# Shaping a minibinder against a SnoaL-like domain protein

The target was a SnoaL-like domain protein from Ceratobasidium sp. AG-Ba, and the sequence used may represent one domain of it.

Target sequence: MPLASLEQNRTVWSLSPEELGLSPGELDVEQKWIQRFNDVADELNWSKWQEYWADDAFLVFGHKVRIEGREALTRHFDTYLKLFKSSRHELTRHSFDLTQGLIYQTAKVTSIINGDPTAKPIATPIITIIHKRVGESKLRGLEMYGDLSEVEDAIKQVMMSPS

Starting minibinder, 90 residues: GSEEVKLTMKKEDFKLVFKKLYGRDYKEEDLKKFAERYGVRVEKNDEDEIVFVSSFDDNPFYEVMLAVKEVAEEAKKQGKEVKYIVEKLD

This is the structural model for those sequences.
Amino acid sequence: MPLASLEQNRTVWSLSPEELGLSPGELDVEQKWIQRFNDVADELNWSKWQEYWADDAFLVFGHKVRIEGREALTRHFDTYLKLFKSSRHELTRHSFDLTQGLIYQTAKVTSIINGDPTAKPIATPIITIIHKRVGESKLRGLEMYGDLSEVEDAIKQVMMSPS
Amino acid sequence: GSEEVKLTMKKEDFKLVFKKLYGRDYKEEDLKKFAERYGVRVEKNDEDEIVFVSSFDDNPFYEVMLAVKEVAEEAKKQGKEVKYIVEKLD
């Protein structure tokens, strides 16, 4: 229960490399990949972020959307990322399922909706399942779960606002 | 979904929206592909007016709405007015 991992405003690791079945070097590489992946996501630029995704990767937003492959992901993200004026992932926890090649990531995502005249920051707790084996440079899939109702409501307000 | 949005605007203003989204001038043969790309149903298309219907859940339609707002804002800076109507159906 060391508070130091929380005080550093960085990803909180709940287990040692040994407990995760990783060498310290492997864990360091994975942590850096995770940080860069989320930092680039916050740039709201698919041409840069897609470098972290395999050509045949998939995306699942809970049960609402399943998108597979580079072409479909490009069409989706070229539109989706434009919904936001800004985005910031504050990573809170990671864990690994090495047998299934999964990374579980929790974050508080603070976003501002593009076109919202109030520029209201919306903070949403999100859990993400990243399909990626240790040592791979690209993810094969991403699942995202969270209560997006406040974000969705803000988007609806922008769409319905008079001009 | 049960939440649909109707966008109504002058045809000439839609052509400006098309140019902002595609970077080229609109041709009538473009409308079918536009509707497929942005997930909209064309409810009316004549010389004066065009009407689209789409779902709130459709992210591509939000891009159209942002372009509409940008065109209207640009026109306002030039002393012109672009009118459009957005209404929730149901």
């Amino acid at each position: 229960m060391p508070l130091a991992s929380l005080e550093q405003n960085r990803t909180v690791w709940s287990l040692s490399p040994e407990e995760l079945g990783l060498s310290p070097g492997e864990l360091d590489v994975e942590q850096k990949w995770i940080q860069r992946f989320n930092d680039v996501a916050d740039e709201l630029n698919w041409s840069k972020w897609q470098e972290y995704w395999a050509d045949d990767a998939f995306l699942v937003f809970g049960h609402k959307v399943r998108i597979e492959g580079r072409e479909a992901l490009t069409r989706h993200f070229d539109t989706y990322l434009k919904l936001f004026k800004s985005s910031r992932h504050e990573l809170t926890r990671h864990s690994f399922d090495l047998t299934q090649g999964l990374i579980y990531q929790t974050a508080k995502v603070t976003s501002i909706i593009n076109g919202d005249p109030t520029a209201k920051p919306i903070a949403t707790p999100i859990i993400t399942i990243i399909h990626k084996r240790v040592g791979e440079s690209k993810l094969r899939g991403l699942e995202m779960y969270g209560d997006l109702s406040e974000v969705e409501d803000a988007i609806k307000q922008v769409m319905m606002s008079p001009s | 979904g049960s939440e649909e949005v109707k966008l109504t605007m002058k045809k000439e203003d839609f052509k400006l929206v098309f140019k902002k989204l595609y970077g080229r001038d609109y041709k009538e043969e473009d409308l079918k592909k536009f509707a497929e790309r942005y997930g909209v149903r064309v409810e009316k298309n004549d010389e004066d007016e065009i009407v689209f219907v789409s779902s709130f859940d459709d992210n591509p339609f939000y891009e159209v709405m942002l372009a509409v707002k940008e065109v209207a804002e640009e026109a306002k800076k030039q002393g012109k007015e672009v009118k459009y109507i957005v209404e929730k159906l149901d």

The site considered here comprised two helical stretches of the target, R75 to L83 and E152 to M160, and the tail from S161 to S163. Nothing was tested at the bench, so all structures and effects on binding were computed predictions. The starting design could not be placed on the target with confidence.

## The binder's third helix and the loop before it

Round 1 tried E63D+K69R and left the ranking about the same. Both substitutions preserved charge in the binder's third helix, and the pose remained uncertain. The starting design was retained.

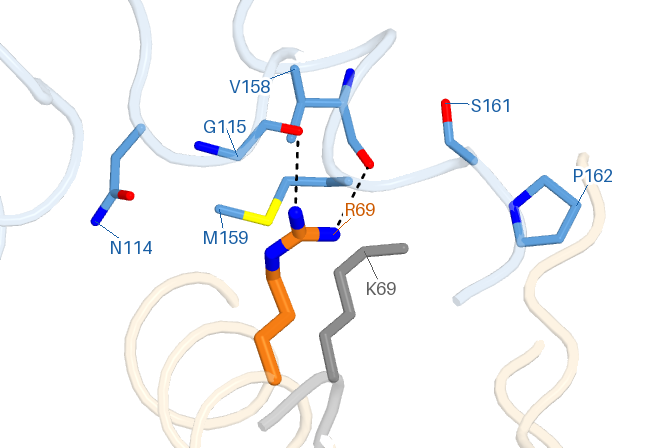
K69R near target N114, G115, V158, M159, S161 and P162, with the old side chain gray, the new one orange and target residues blue. Throughout, dashed lines are the polar contacts of just the one model drawn; the text goes by what most predictions agree on, which may be fewer bonds.

In round 2, S2E+Y62R ranked better and became the best design so far. A credible pose emerged, with R62 in the binder's third helix forming a salt bridge to target E152. The binder's loop residue E2 made no lasting contact, so the new charge pair was the likelier cause.

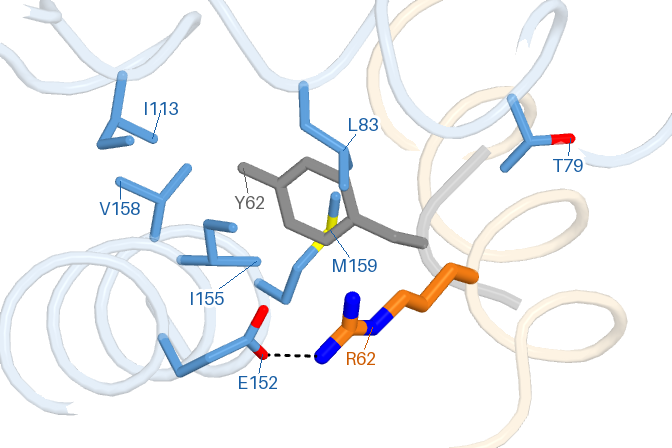
Y62R beside target T79, L83, I113, E152, I155, V158 and M159.

F56A+R62Y brought a large predicted loss in round 3. The binder's loop residue F56 had rested against target I155, K156 and M159, while R62 had paired with target E152. With both the ring and the charge removed, no reliable pose remained, and either removal could have been responsible.

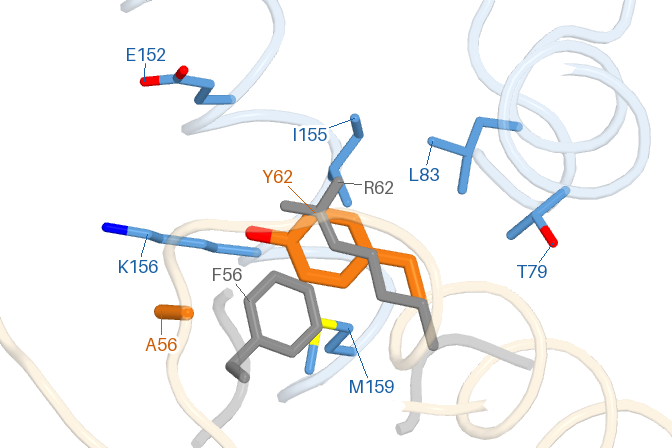
R62Y and F56A with target T79, L83, E152, I155, K156 and M159.

Round 4, F56H+L66R, ranked far worse. L66 in the binder's third helix had lain against target K82, L83 and M159. Both substitutions put polar groups into largely nonpolar contacts, and arginine may also have repelled target K82. The binder's placement became uncertain.

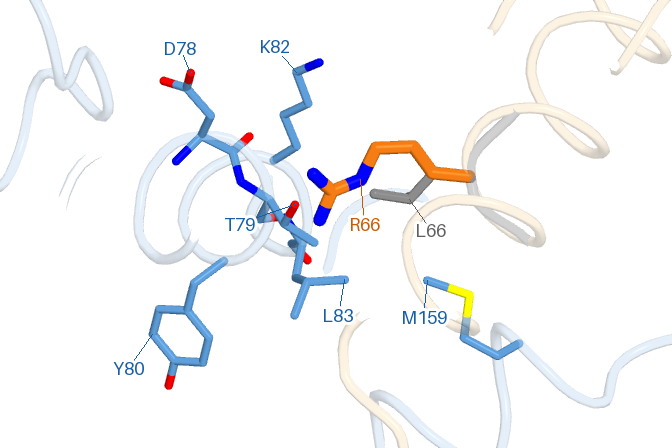
L66R laid onto the earlier design's pose, with target D78, T79, Y80, K82, L83 and M159.

## Around target M159, M160 and the tail

Round 5 tested K83I+V86I, which made no appreciable difference and was not kept. In the binder's fourth strand, I86 touched target M160 as valine had. The binder lost a glancing contact from loop position 83 to target S163, and another contact from K69 to target V158, at little apparent cost.

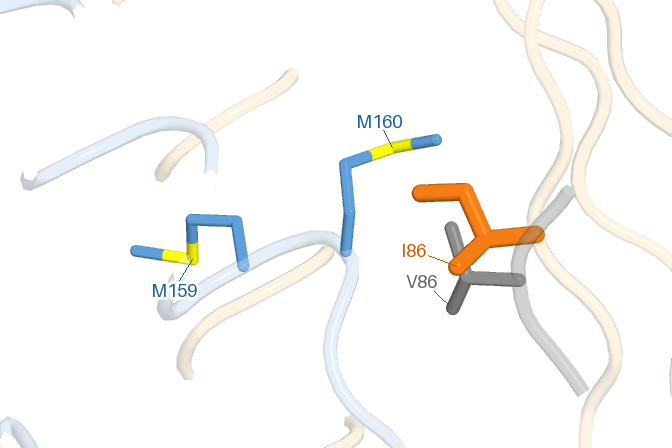
V86I next to target M159 and M160.

With F56A+Y84F, round 6 gave a large predicted loss. The binder's loop residue Y84 had touched target S163 and hydrogen-bonded to it through the backbone, which phenylalanine could in principle also do. Lost packing at position 56 therefore seemed the likelier cause, though there was no dependable pose to inspect.

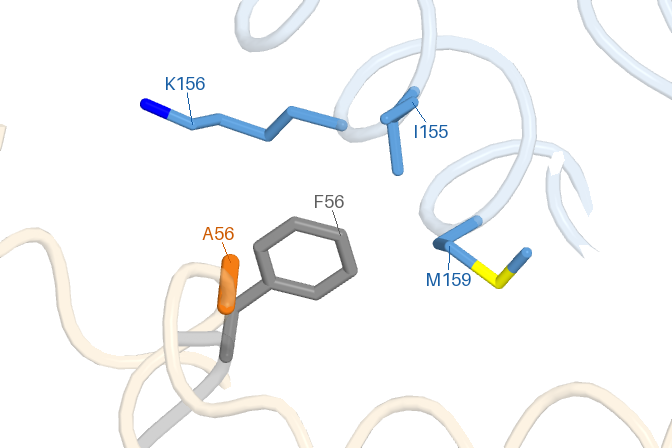
F56A facing target I155, K156 and M159.

F56Y+L66W ranked far worse in round 7. Both original side chains had touched target M159, and both replacements were larger. Crowding was a plausible explanation, but the variant had no clear placement to confirm it.

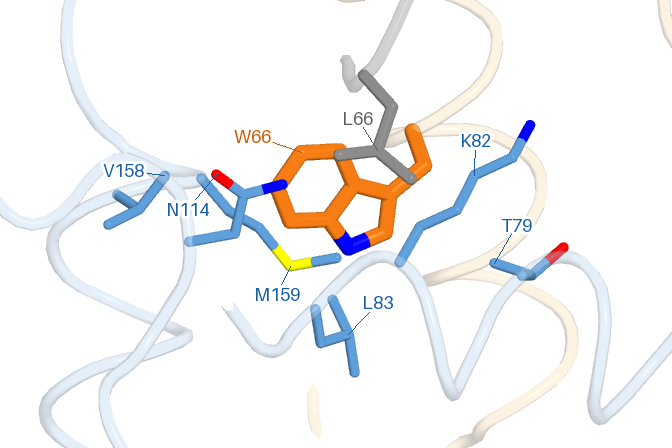
L66W among target T79, K82, L83, N114, V158 and M159.

Round 8 combined V5P+V86I, for a large predicted loss. Both valines had contacted target M160, and the pose now became unreliable. Since V86I had been tolerated in round 5, suspicion fell on proline, which lacks a backbone amide hydrogen and may have disrupted the binder's first strand.

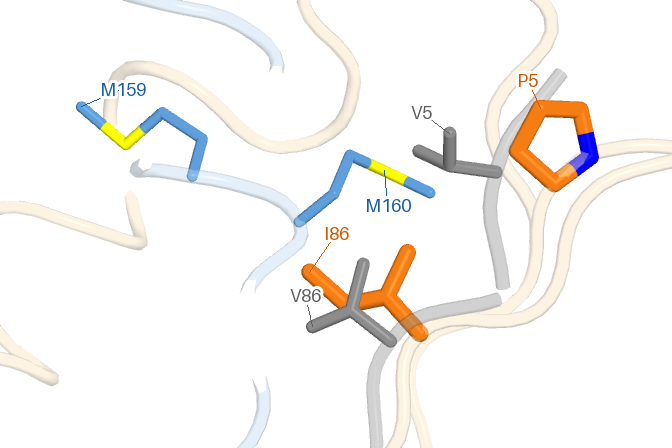
V86I and V5P laid onto the earlier design's pose, near target M159 and M160.

## Along the target helix from R75 to L83

In round 9, E36K+N59M produced a predicted gain and was carried forward. N59 in the binder's third helix had touched only target T79, whereas methionine also reached Y80 and L83. The longer nonpolar chain probably suited that patch, while K36 in the binder's second helix made no persistent contact. Elsewhere, binder R37 gained a backbone hydrogen bond to target R75, binder D57 gained a salt bridge to target K156, and binder V5 left target M160.

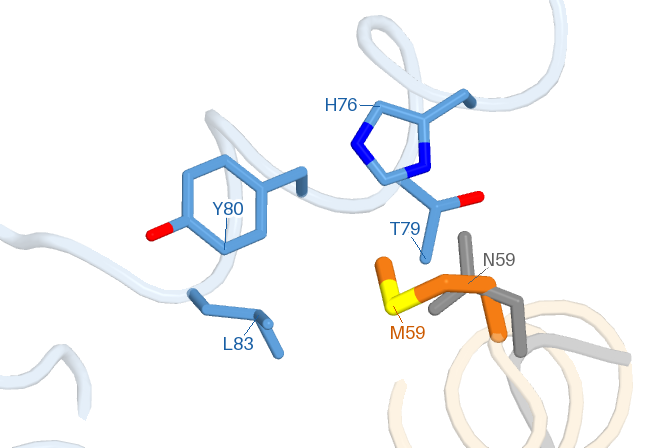
N59M with target H76, T79, Y80 and L83.

Round 10, E3V+R37F, ranked far worse. The binder's loop residue E3 had formed a salt bridge with target K156, and its R37 had packed against and hydrogen-bonded to target R75 despite their like charges. No trustworthy pose survived, and this round alone could not separate the two substitutions.

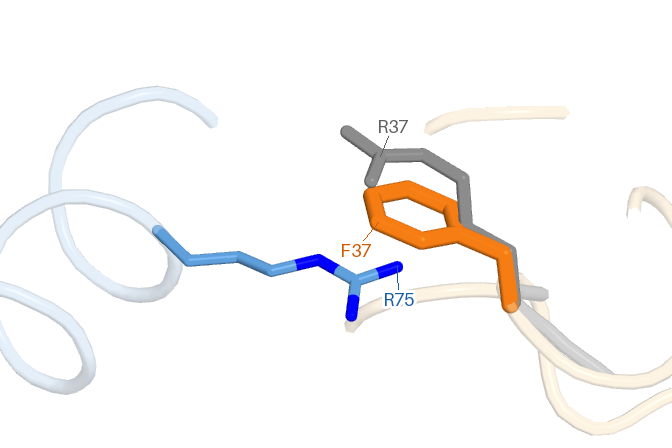
R37F laid onto the earlier design's pose, beside target R75.

M59F+R62Y gave a predicted loss in round 11. Binder F59 kept target Y80 and L83 but lost T79. Binder Y62 touched target L83, I155, V158 and M159 and hydrogen-bonded to the N114 backbone, while binder E63 switched its salt bridge from target R75 to K82. The added packing apparently failed to make up for what was lost, including the bridge to target E152.

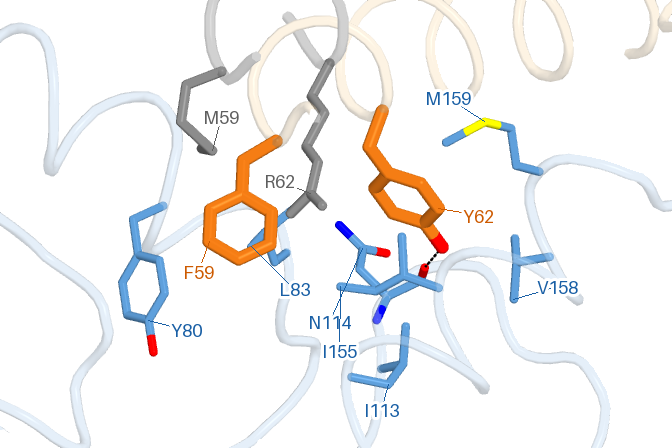
R62Y and M59F amid target Y80, L83, I113, N114, I155, V158 and M159.

## Target K156 and the neighboring surface

Round 12 introduced F56L+Q78K, which ranked far better and became the best design so far. Leucine kept the contacts with target K156 and M159 and added M160, perhaps because a branched chain fitted better than a flat ring. K78 in the binder's third helix had no regular partner, though its contribution was not isolated. Binder M59 also reached target H76, and binder E3 lost its bridge to target K156.

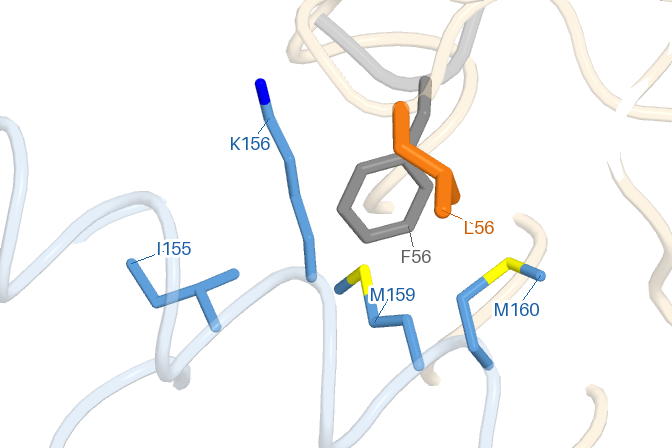
F56L against target I155, K156, M159 and M160.

In round 13, E3V+E4I yielded a predicted gain and was kept. Neither glutamate had been holding the target, but V3 now packed against target K156 and M160, while I4 in the first strand remained unengaged. Binder G1 gained a backbone hydrogen bond to target K156, and binder Y84 shifted its packing from target S163 to P162. In hindsight, R37F looked the likelier problem in round 10, although E3 still had its salt bridge then.

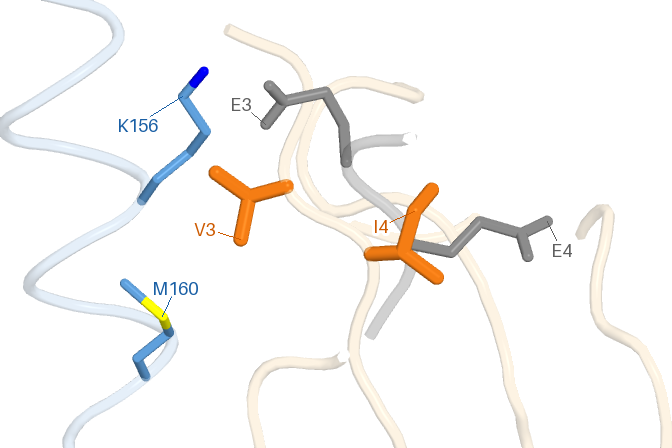
E3V and E4I with target K156 and M160.

L66F+V86L ranked worse in round 14. Both positions kept their target partners, so their own contacts did not explain the result. The bulkier side chains may have nudged the interface, since binder V3, R62 and M65 lost packing against target M160, I155 and M159, respectively.

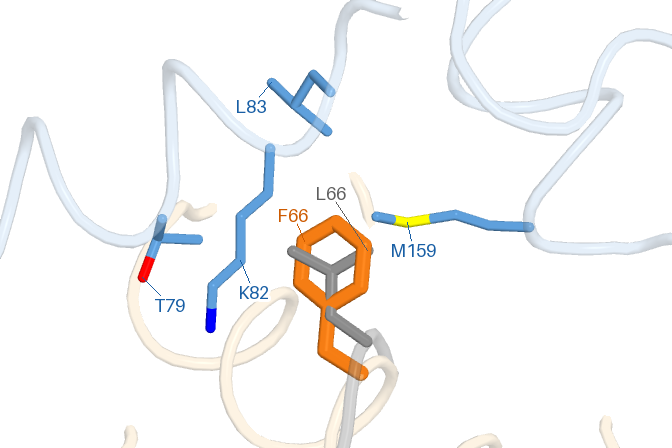
L66F beside target T79, K82, L83 and M159.

Round 15 tried K36E+R62Y, and the predicted loss was large. Binder K36 had no stable contact, whereas R62 had bridged to target E152 and lain along I155 and M159. The pose became uncertain, again suggesting that the arginine mattered.

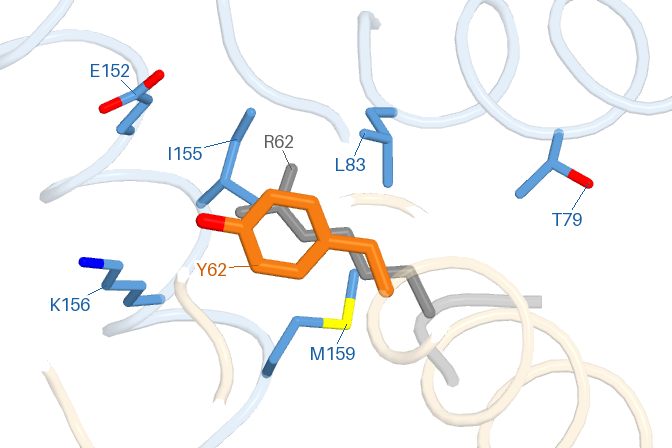
R62Y near target T79, L83, E152, I155, K156 and M159.

In round 16, L56A+R62Q ranked far worse. Glutamine preserved packing against target I155 and M159 but not the salt bridge, and alanine only grazed target K156 and M160. Binder G1 and V3 lost their contacts too, suggesting that the disturbance had spread.

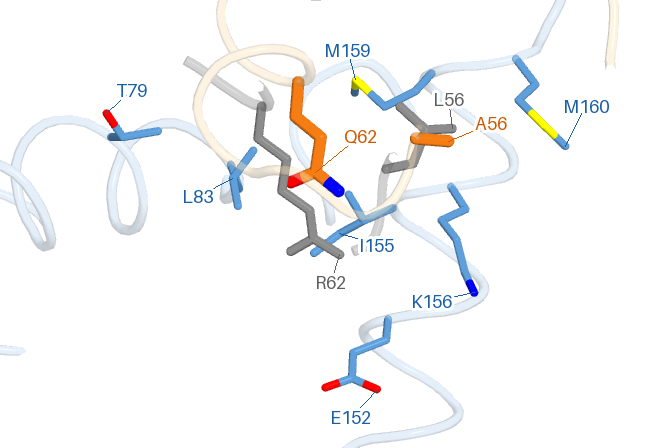
R62Q and L56A with target T79, L83, E152, I155, K156, M159 and M160.

G1Q+V5Y led to a large predicted loss in round 17. Tyrosine made fuller contact with target M160 than valine had, but binder V3 and L56 both lost that residue, possibly displaced by the ring. Target K156 also lost its contact with binder V3 and the backbone hydrogen bond from binder position 1.

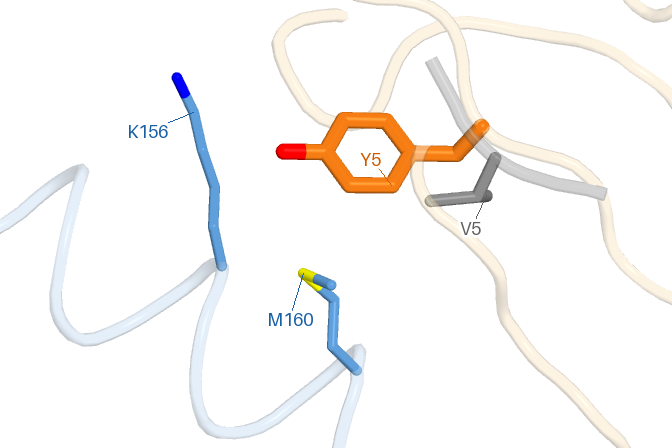
V5Y next to target K156 and M160.

## What the target wants from a binder

The best design overall came from round 13 and ranked far better than the start, with a confidently predicted interface. It carried S2E+E3V+E4I+E36K+F56L+N59M+Y62R+Q78K.

Final sequence: GEVIVKLTMKKEDFKLVFKKLYGRDYKEEDLKKFAKRYGVRVEKNDEDEIVFVSSLDDMPFREVMLAVKEVAEEAKKKGKEVKYIVEKLD

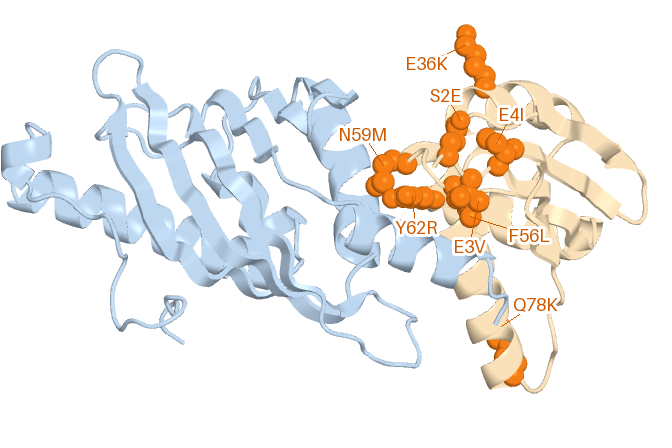
The whole final complex, with the target pale blue, the binder pale orange and side chains that differ from the start as orange spheres.

Because substitutions came in pairs, preferences at single positions remained inferences. The predictions favored moderately sized nonpolar side chains: binder L56 and V3 against target K156 and M160, flexible M59 against target H76, T79, Y80 and L83, and L66 spanning both target helices. They also favored arginine at binder position 62, pairing with target E152 while packing along I155 and M159. Around this core, binder D57, E63 and E70 formed modelled salt bridges with target K156, R75 and K82, respectively, and binder G1 and R37 supplied backbone hydrogen bonds.

The predictions disfavored designs that replaced binder R62 or R37, put alanine, histidine or tyrosine at 56, placed arginine or an aromatic ring at 66, or brought proline or tyrosine to position 5. Overall, they favored close aliphatic packing and a well-placed charge over added bulk.